# Minibinder variants against the fluoride channel FluC

The target was the fluoride-specific ion channel FluC from Gammaproteobacteria.

Target sequence: MNIVPQGVILYCYIAAGGAIGACLRYFCTTTIDSWFGKNMPFGTLAVNVVGSFALVTLYGFIERNELTDSPFRALIGVGLLGAFTTFSTFSVETLTLLENELWLKAIANIFLNVGACLSAGWLAIELMKG

Starting binder sequence: DEKAIRLRKEGNEFFDRLIRFLERITDDAYENGESPDLIEELTDILNQVKEMQKFPIFQLTFAIADKAANQ

Co-folded model of the target and the binder:
């Protein structure tokens, strides 16, 4: 019998993963932006694409290999990868481009984030078939 | 891996077509006397696409997107 309720353990995994994921996102986006400049928000795009690919792969392995949901879904899926990707930062960056009247960059950022993330997930699905 | 090499080649071909398209639009904007602000936006987008092409993850990702759009 568990001494700690299952729900509490689950949230602990999510919190630990989330803390790591948020820090990694900050490090990766800051580093990428320093390399490529801030003309386009490439850092956010990169973490969203990588995170989308990783999450689809993880959930595929859980579904195929009967990996225990605890801790992998909570710690890595919901926590780490959930915090590593970001829709809110993407949204703020896009609104900043619109506010500065950079319409083409804003539209490009929208299509790249949505299109590339979905394509990355699709790539993960295709690779898991082989 | 032969499959990965083929997908990366296909992704690079997609990027080449996209880059040529963006270059043509940018050149046309310059020749038509469009605003410097518009030309700068197009140039920044073009440069980002060129940077994306350098990474295998984007090459593979966009090969899949290209196949979904065409065949």
């Amino acid at each position: 019998m568990n001494i700690v309720p299952q729900g509490v353990i689950l949230y602990c995994y999510i919190a630990a993963g989330g803390a790591i994921g948020a820090c990694l996102r900050y490090f990766c986006t800051t580093t990428i932006d320093s390399w490529f400049g801030k003309n386009m928000p490439f850092g956010t795009l990169a973490v969203n694409v990588v995170g989308s690919f990783a999450l689809v792969t993880l959930y595929g392995f859980i579904e195929r290999n009967e990996l225990t949901d605890s801790p992998f879904r909570a710690l890595i899926g919901v926590g780490l990868l959930g915090a590593f990707t970001t829709f809110s930062t993407f949204s703020v960056e896009t609104l900043t481009l619109l506010e500065n009247e950079l319409w083409l960059k804003a539209i490009a950022n929208i299509f790249l984030n949505v299109g590339a993330c979905l394509s990355a997930g699709w790539l993960a699905i295709e690779l898991m078939k082989g | 891996d032969e499959k990965a090499i083929r997908l990366r080649k296909e992704g690079n071909e997609f990027f080449d077509r996209l880059i040529r398209f963006l270059e043509r639009i940018t050149d046309d904007a310059y020749e038509n006397g469009e605003s410097p602000d518009l030309i700068e936006e197009l140039t920044d987008i073009l440069n980002q696409v060129k940077e994306m092409q350098k990474f295998p993850i984007f090459q593979l990702t966009f090969a899949i997107a290209d196949k979904a759009a065409n065949q």

All structures and binding outcomes described here were computed rather than measured.

## E41R+E51D

The E41R+E51D variant was predicted to bind less tightly than the starting design, which remained the baseline. These edits in binder helix 2 reversed one charge and shortened an acidic side chain. Neither design docked reliably, so contacts could not explain the difference.

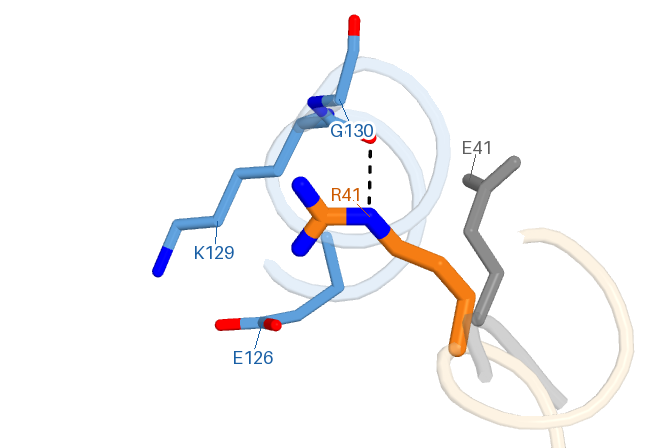
E41R near target E126, K129 and G130, with the old binder laid onto the new pose, the old side chain gray, the new one orange and target residues blue. Here and below, any dashes link polar atoms that lie close in one sampled model; the text goes by what most predictions agree on, which may be fewer bonds.

## D44H+M52Y

Following D44H+M52Y, the modelled complex was less stable. Helix 2 lost a negative charge and traded a flexible methionine for an aromatic ring, but the binder's placement remained too uncertain to interpret.

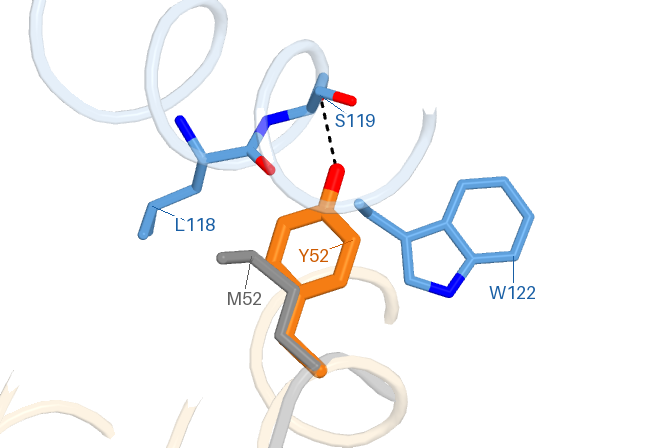
M52Y near target L118, S119 and W122, with the old binder laid onto the new pose.

## F62Q

The model indicated that F62Q weakened the interface. A polar amide replaced a hydrophobic ring in binder helix 3, again with no dependable contacts to compare.

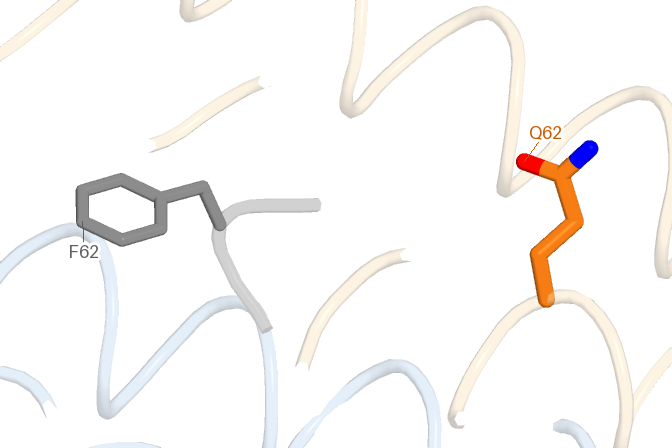
F62Q, with the old binder laid onto the new pose and no target residue near enough to draw.

## D37K+Q48M

The D37K+Q48M variant looked like a far better binder in the predictions and became the baseline. The previously unplaced binder now had a defined site. In helix 2, its K37 formed a salt bridge with target E101, hydrogen-bonded to the backbone of N100 and E101, and lay against E101 and L102. Binder M48 nestled among target M40, F42, L45 and L112.

Both edits made chemical sense, putting a positive charge beside an acid and a nonpolar chain in a hydrophobic patch, but their contributions could not be separated.

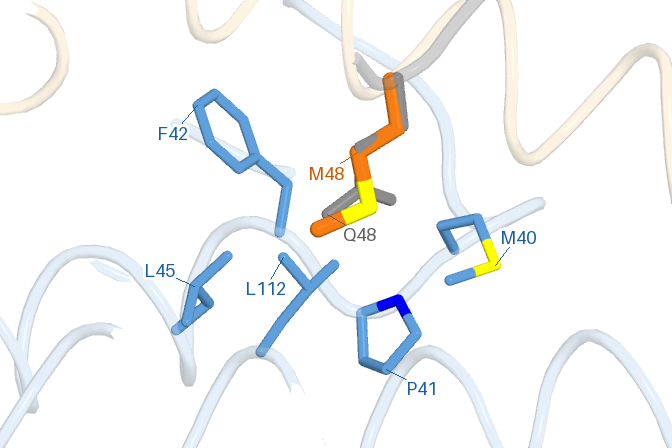
Q48M among target M40, P41, F42, L45 and L112.

## L7Q+T61K

Compared with the baseline, L7Q+T61K was predicted to reduce affinity sharply. Binder L7, in helix 1, had only grazed target L123, whereas T61, in helix 3, had fitted against target A116, S119 and A120. The variant had no reliable placement. Lysine may have been too long for that close fit, although neither edit was tested alone.

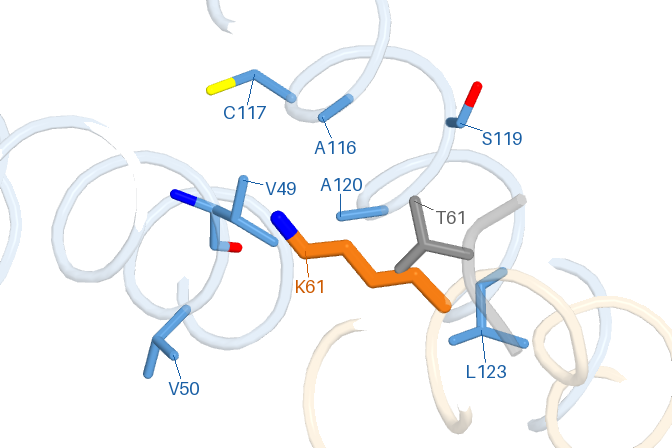
T61K near target A116, S119 and A120, with the variant laid onto the baseline pose.

## F58A

Taken alone, F58A gave much looser predicted binding than the baseline. In binder helix 3, F58 had rested against target F42 and V49; with alanine, the docking became uncertain. A methyl group probably could not cover the hydrophobic surface that the ring had reached.

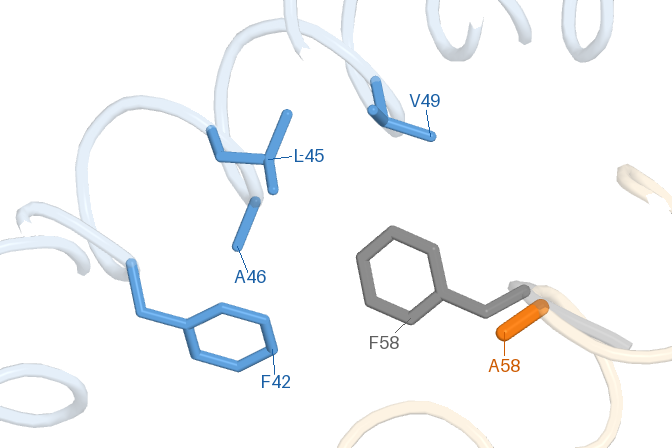
F58A beside target F42, L45, A46 and V49.

## K37R+I64Y

Following K37R+I64Y, the computed complex was less stable. Binder R37 kept the salt bridge to target E101 and the contact with L102, but lost lysine's backbone hydrogen bonds and its packing against E101. In helix 3, binder Y64 retained target W122 and L123 and also reached E126. The lost bonds or the added bulk might have outweighed that extra contact.

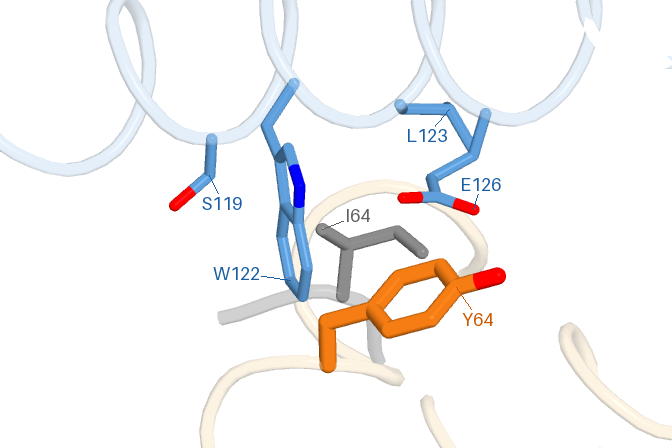
I64Y beside target S119, W122, L123 and E126.

## F58V

According to the model, F58V greatly weakened the interface. The binder gave up the ring that had met target F42 and V49 and no longer docked convincingly. Together with F58A, this suggested that the position needed size and reach as well as hydrophobicity.

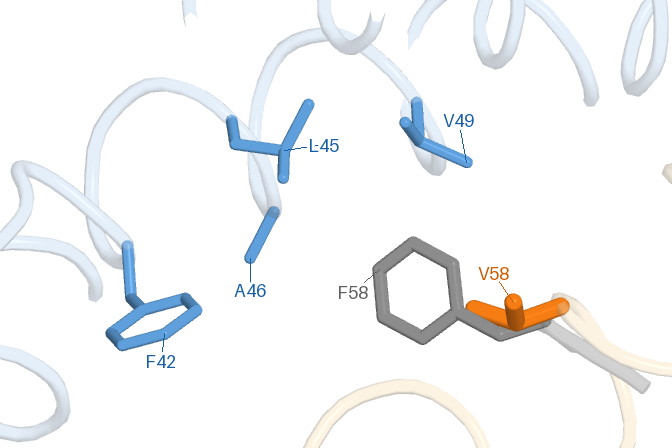
F58V beside target F42, L45, A46 and V49.

## E41Y+F55Y

In the predictions, E41Y+F55Y looked like a far worse binder than the baseline. Binder E41 had lain against target L102, L104 and K105 and hydrogen-bonded to the backbone of W103, L104 and K105. F55, in a binder loop, had touched target F36 and F42.

The variant could not be placed with confidence. A carboxylate suits the exposed backbone amides at the start of a helix, and tyrosine probably substituted poorly, though the hydroxyl added at position 55 may also have mattered.

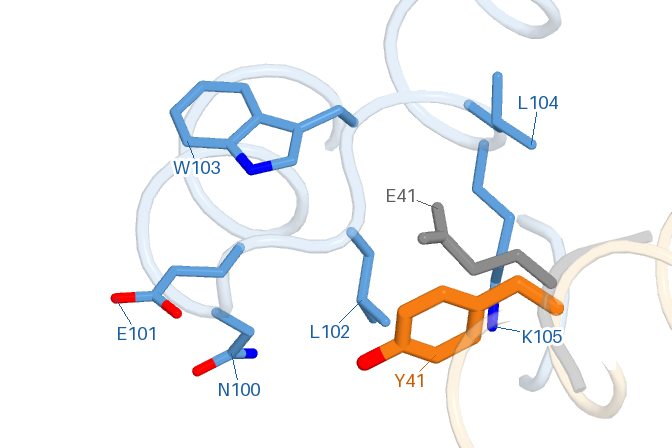
E41Y near target N100 through K105, with the variant laid onto the baseline pose.

## I64V

I64V was predicted to enhance affinity over the baseline and was carried forward. Binder V64 touched target W122 and L123, just as isoleucine had. The smaller side chain may have fitted more comfortably, but the unchanged contacts did not explain the gain.

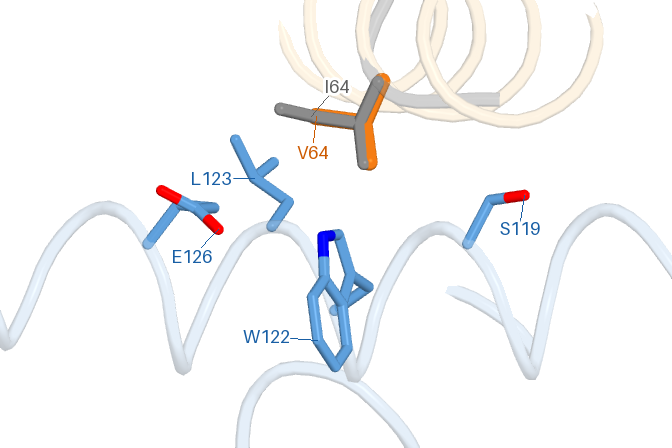
I64V beside target S119, W122, L123 and E126.

## K37Y

On its own, K37Y was expected to make binding much less tight. Binder K37 had held target N100, E101 and L102 through a salt bridge, backbone hydrogen bonds and packing, whereas Y37 made no consistent target contact. This acidic loop apparently preferred a flexible, positive side chain to a neutral ring.

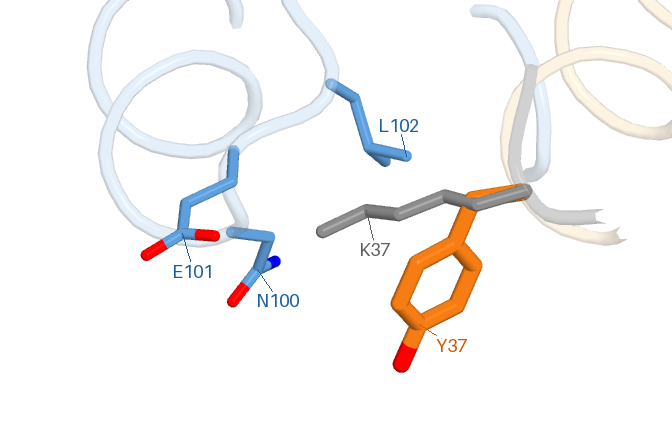
K37Y near target N100, E101 and L102.

## V64T

After V64T, the modelled complex was far less stable. Binder T64 still met target W122 and L123 and added a hydrogen bond to the backbone of S119. Threonine resembles valine in shape, so the likely cost was burying a hydroxyl beside hydrophobic residues, which a new hydrogen bond does not necessarily repay.

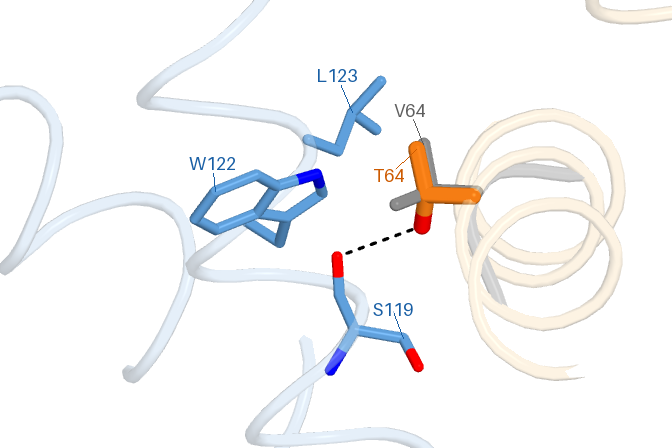
V64T beside target S119, W122 and L123.

## L7F

The model showed L7F weakening the interface substantially. Binder L7 had only brushed target L123, and F7 found no lasting partner on the target. So small a contact hardly explained so large a loss; the ring may have disturbed the binder's own packing.

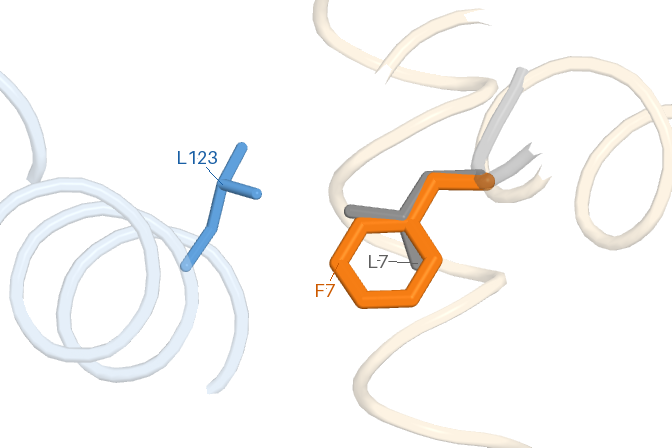
L7F near target L123.

## E41K+I45V

The E41K+I45V variant looked like a much poorer binder than the baseline in the model. Binder E41 had bonded to the target backbone from W103 to K105, while I45, a helical turn away, had pressed against target L104, K105 and A108. No dependable pose remained. Lysine's side chain cannot accept hydrogen bonds and valine has less reach, so either edit could have contributed.

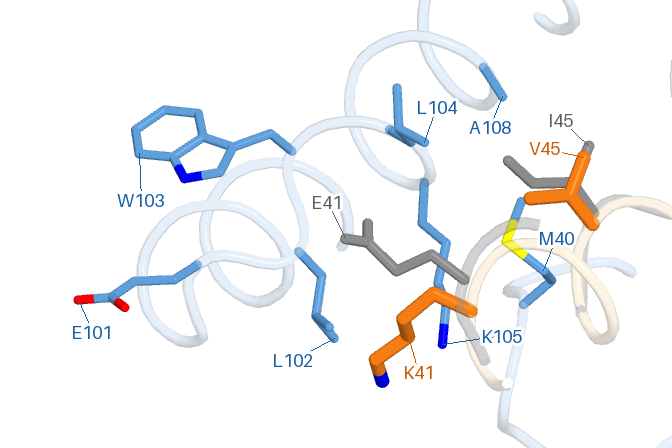
E41K+I45V near target W103, L104, K105 and A108, with the variant laid onto the baseline pose.

## E41K+M52L

Relative to the baseline, E41K+M52L was predicted to reduce affinity greatly. Besides replacing the backbone-binding glutamate, it put a branched side chain where binder M52 had met target F42 and L45. The docking was again unresolved. The shared E41K edit was a plausible cause, but it was never isolated.

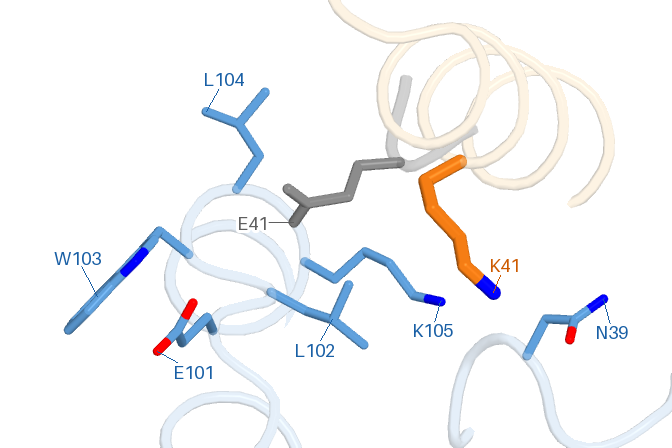
E41K near target N39 and E101 through K105, with the variant laid onto the baseline pose.

## E41W+A65H

The E41W+A65H variant was computed to bind far less tightly than the baseline. Tryptophan removed the carboxylate of binder E41, and histidine added bulk in helix 3, where A65 had just skimmed target S119. The binder's position became uncertain. Loss of the backbone hydrogen bonds again fitted the result, though crowding by histidine was also possible.

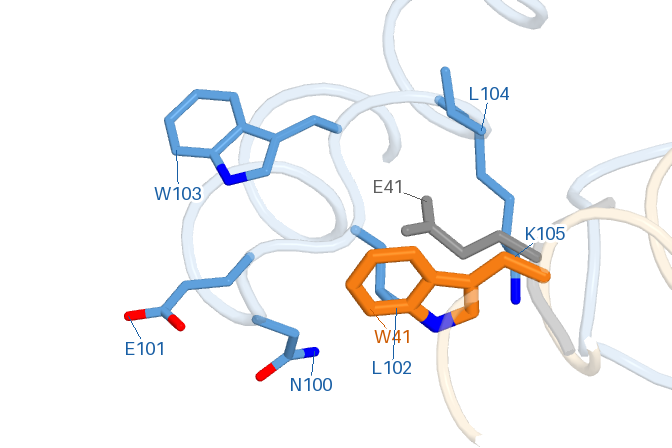
E41W near target N100 through K105, with the variant laid onto the baseline pose.

## L60M

The model indicated that L60M strengthened the interface, and the edit was kept. In helix 3, binder M60 lay against target L123, as leucine had. Elsewhere, binder K3 gained contact with target L127 and binder F58 with target A46, while binder K37 stopped packing against target E101. The flexible methionine may have let the helices settle differently.

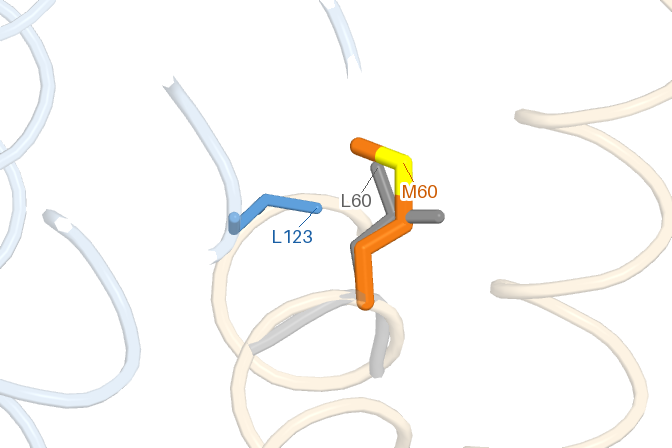
L60M beside target L123.

## D37K+Q48M+L60M+I64V

The best design overall carried D37K+Q48M+L60M+I64V. It was predicted to bind far better than the start, with a confidently modelled interface.

Final binder sequence: DEKAIRLRKEGNEFFDRLIRFLERITDDAYENGESPKLIEELTDILNMVKEMQKFPIFQMTFAVADKAANQ

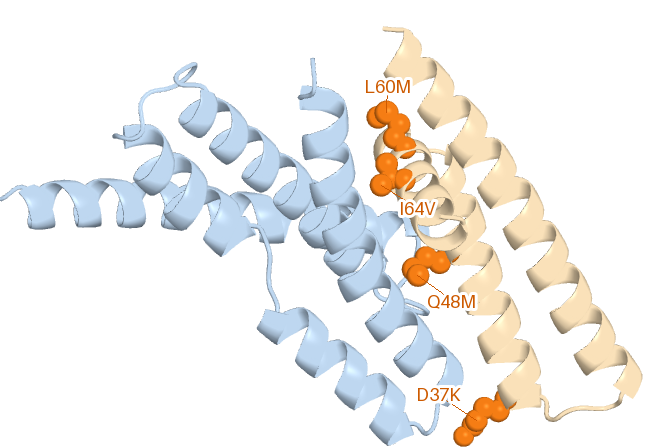
The whole final complex, with the target pale blue, the binder pale orange and side chains that differ from the start as orange spheres.

## What FluC wanted from a binder

The predictions favored a mostly hydrophobic face across binder helices 2 and 3. Binder M48, M52, F55 and F58 gathered around target F42, and position 58 did far better with its large ring than with alanine or valine. Binder I45 covered target L104 and A108, while compact T61 fitted against target A116, S119 and A120. Near target L123, methionine was preferred to leucine at binder position 60, and small, nonpolar valine to isoleucine or threonine at 64.

At the polar end, the favored design kept glutamate at 41 to meet the target backbone from W103 to K105, and D44 to pair with target K105. Lysine was the preferred residue at binder position 37, near target E101, although its only contact in the final model was target L102.

The predictions argued against shrinking binder F58, making position 64 polar, or placing aromatic rings at 7 or 37. Replacing E41 or putting lysine at 61 also looked unfavorable, but that evidence came only from paired edits.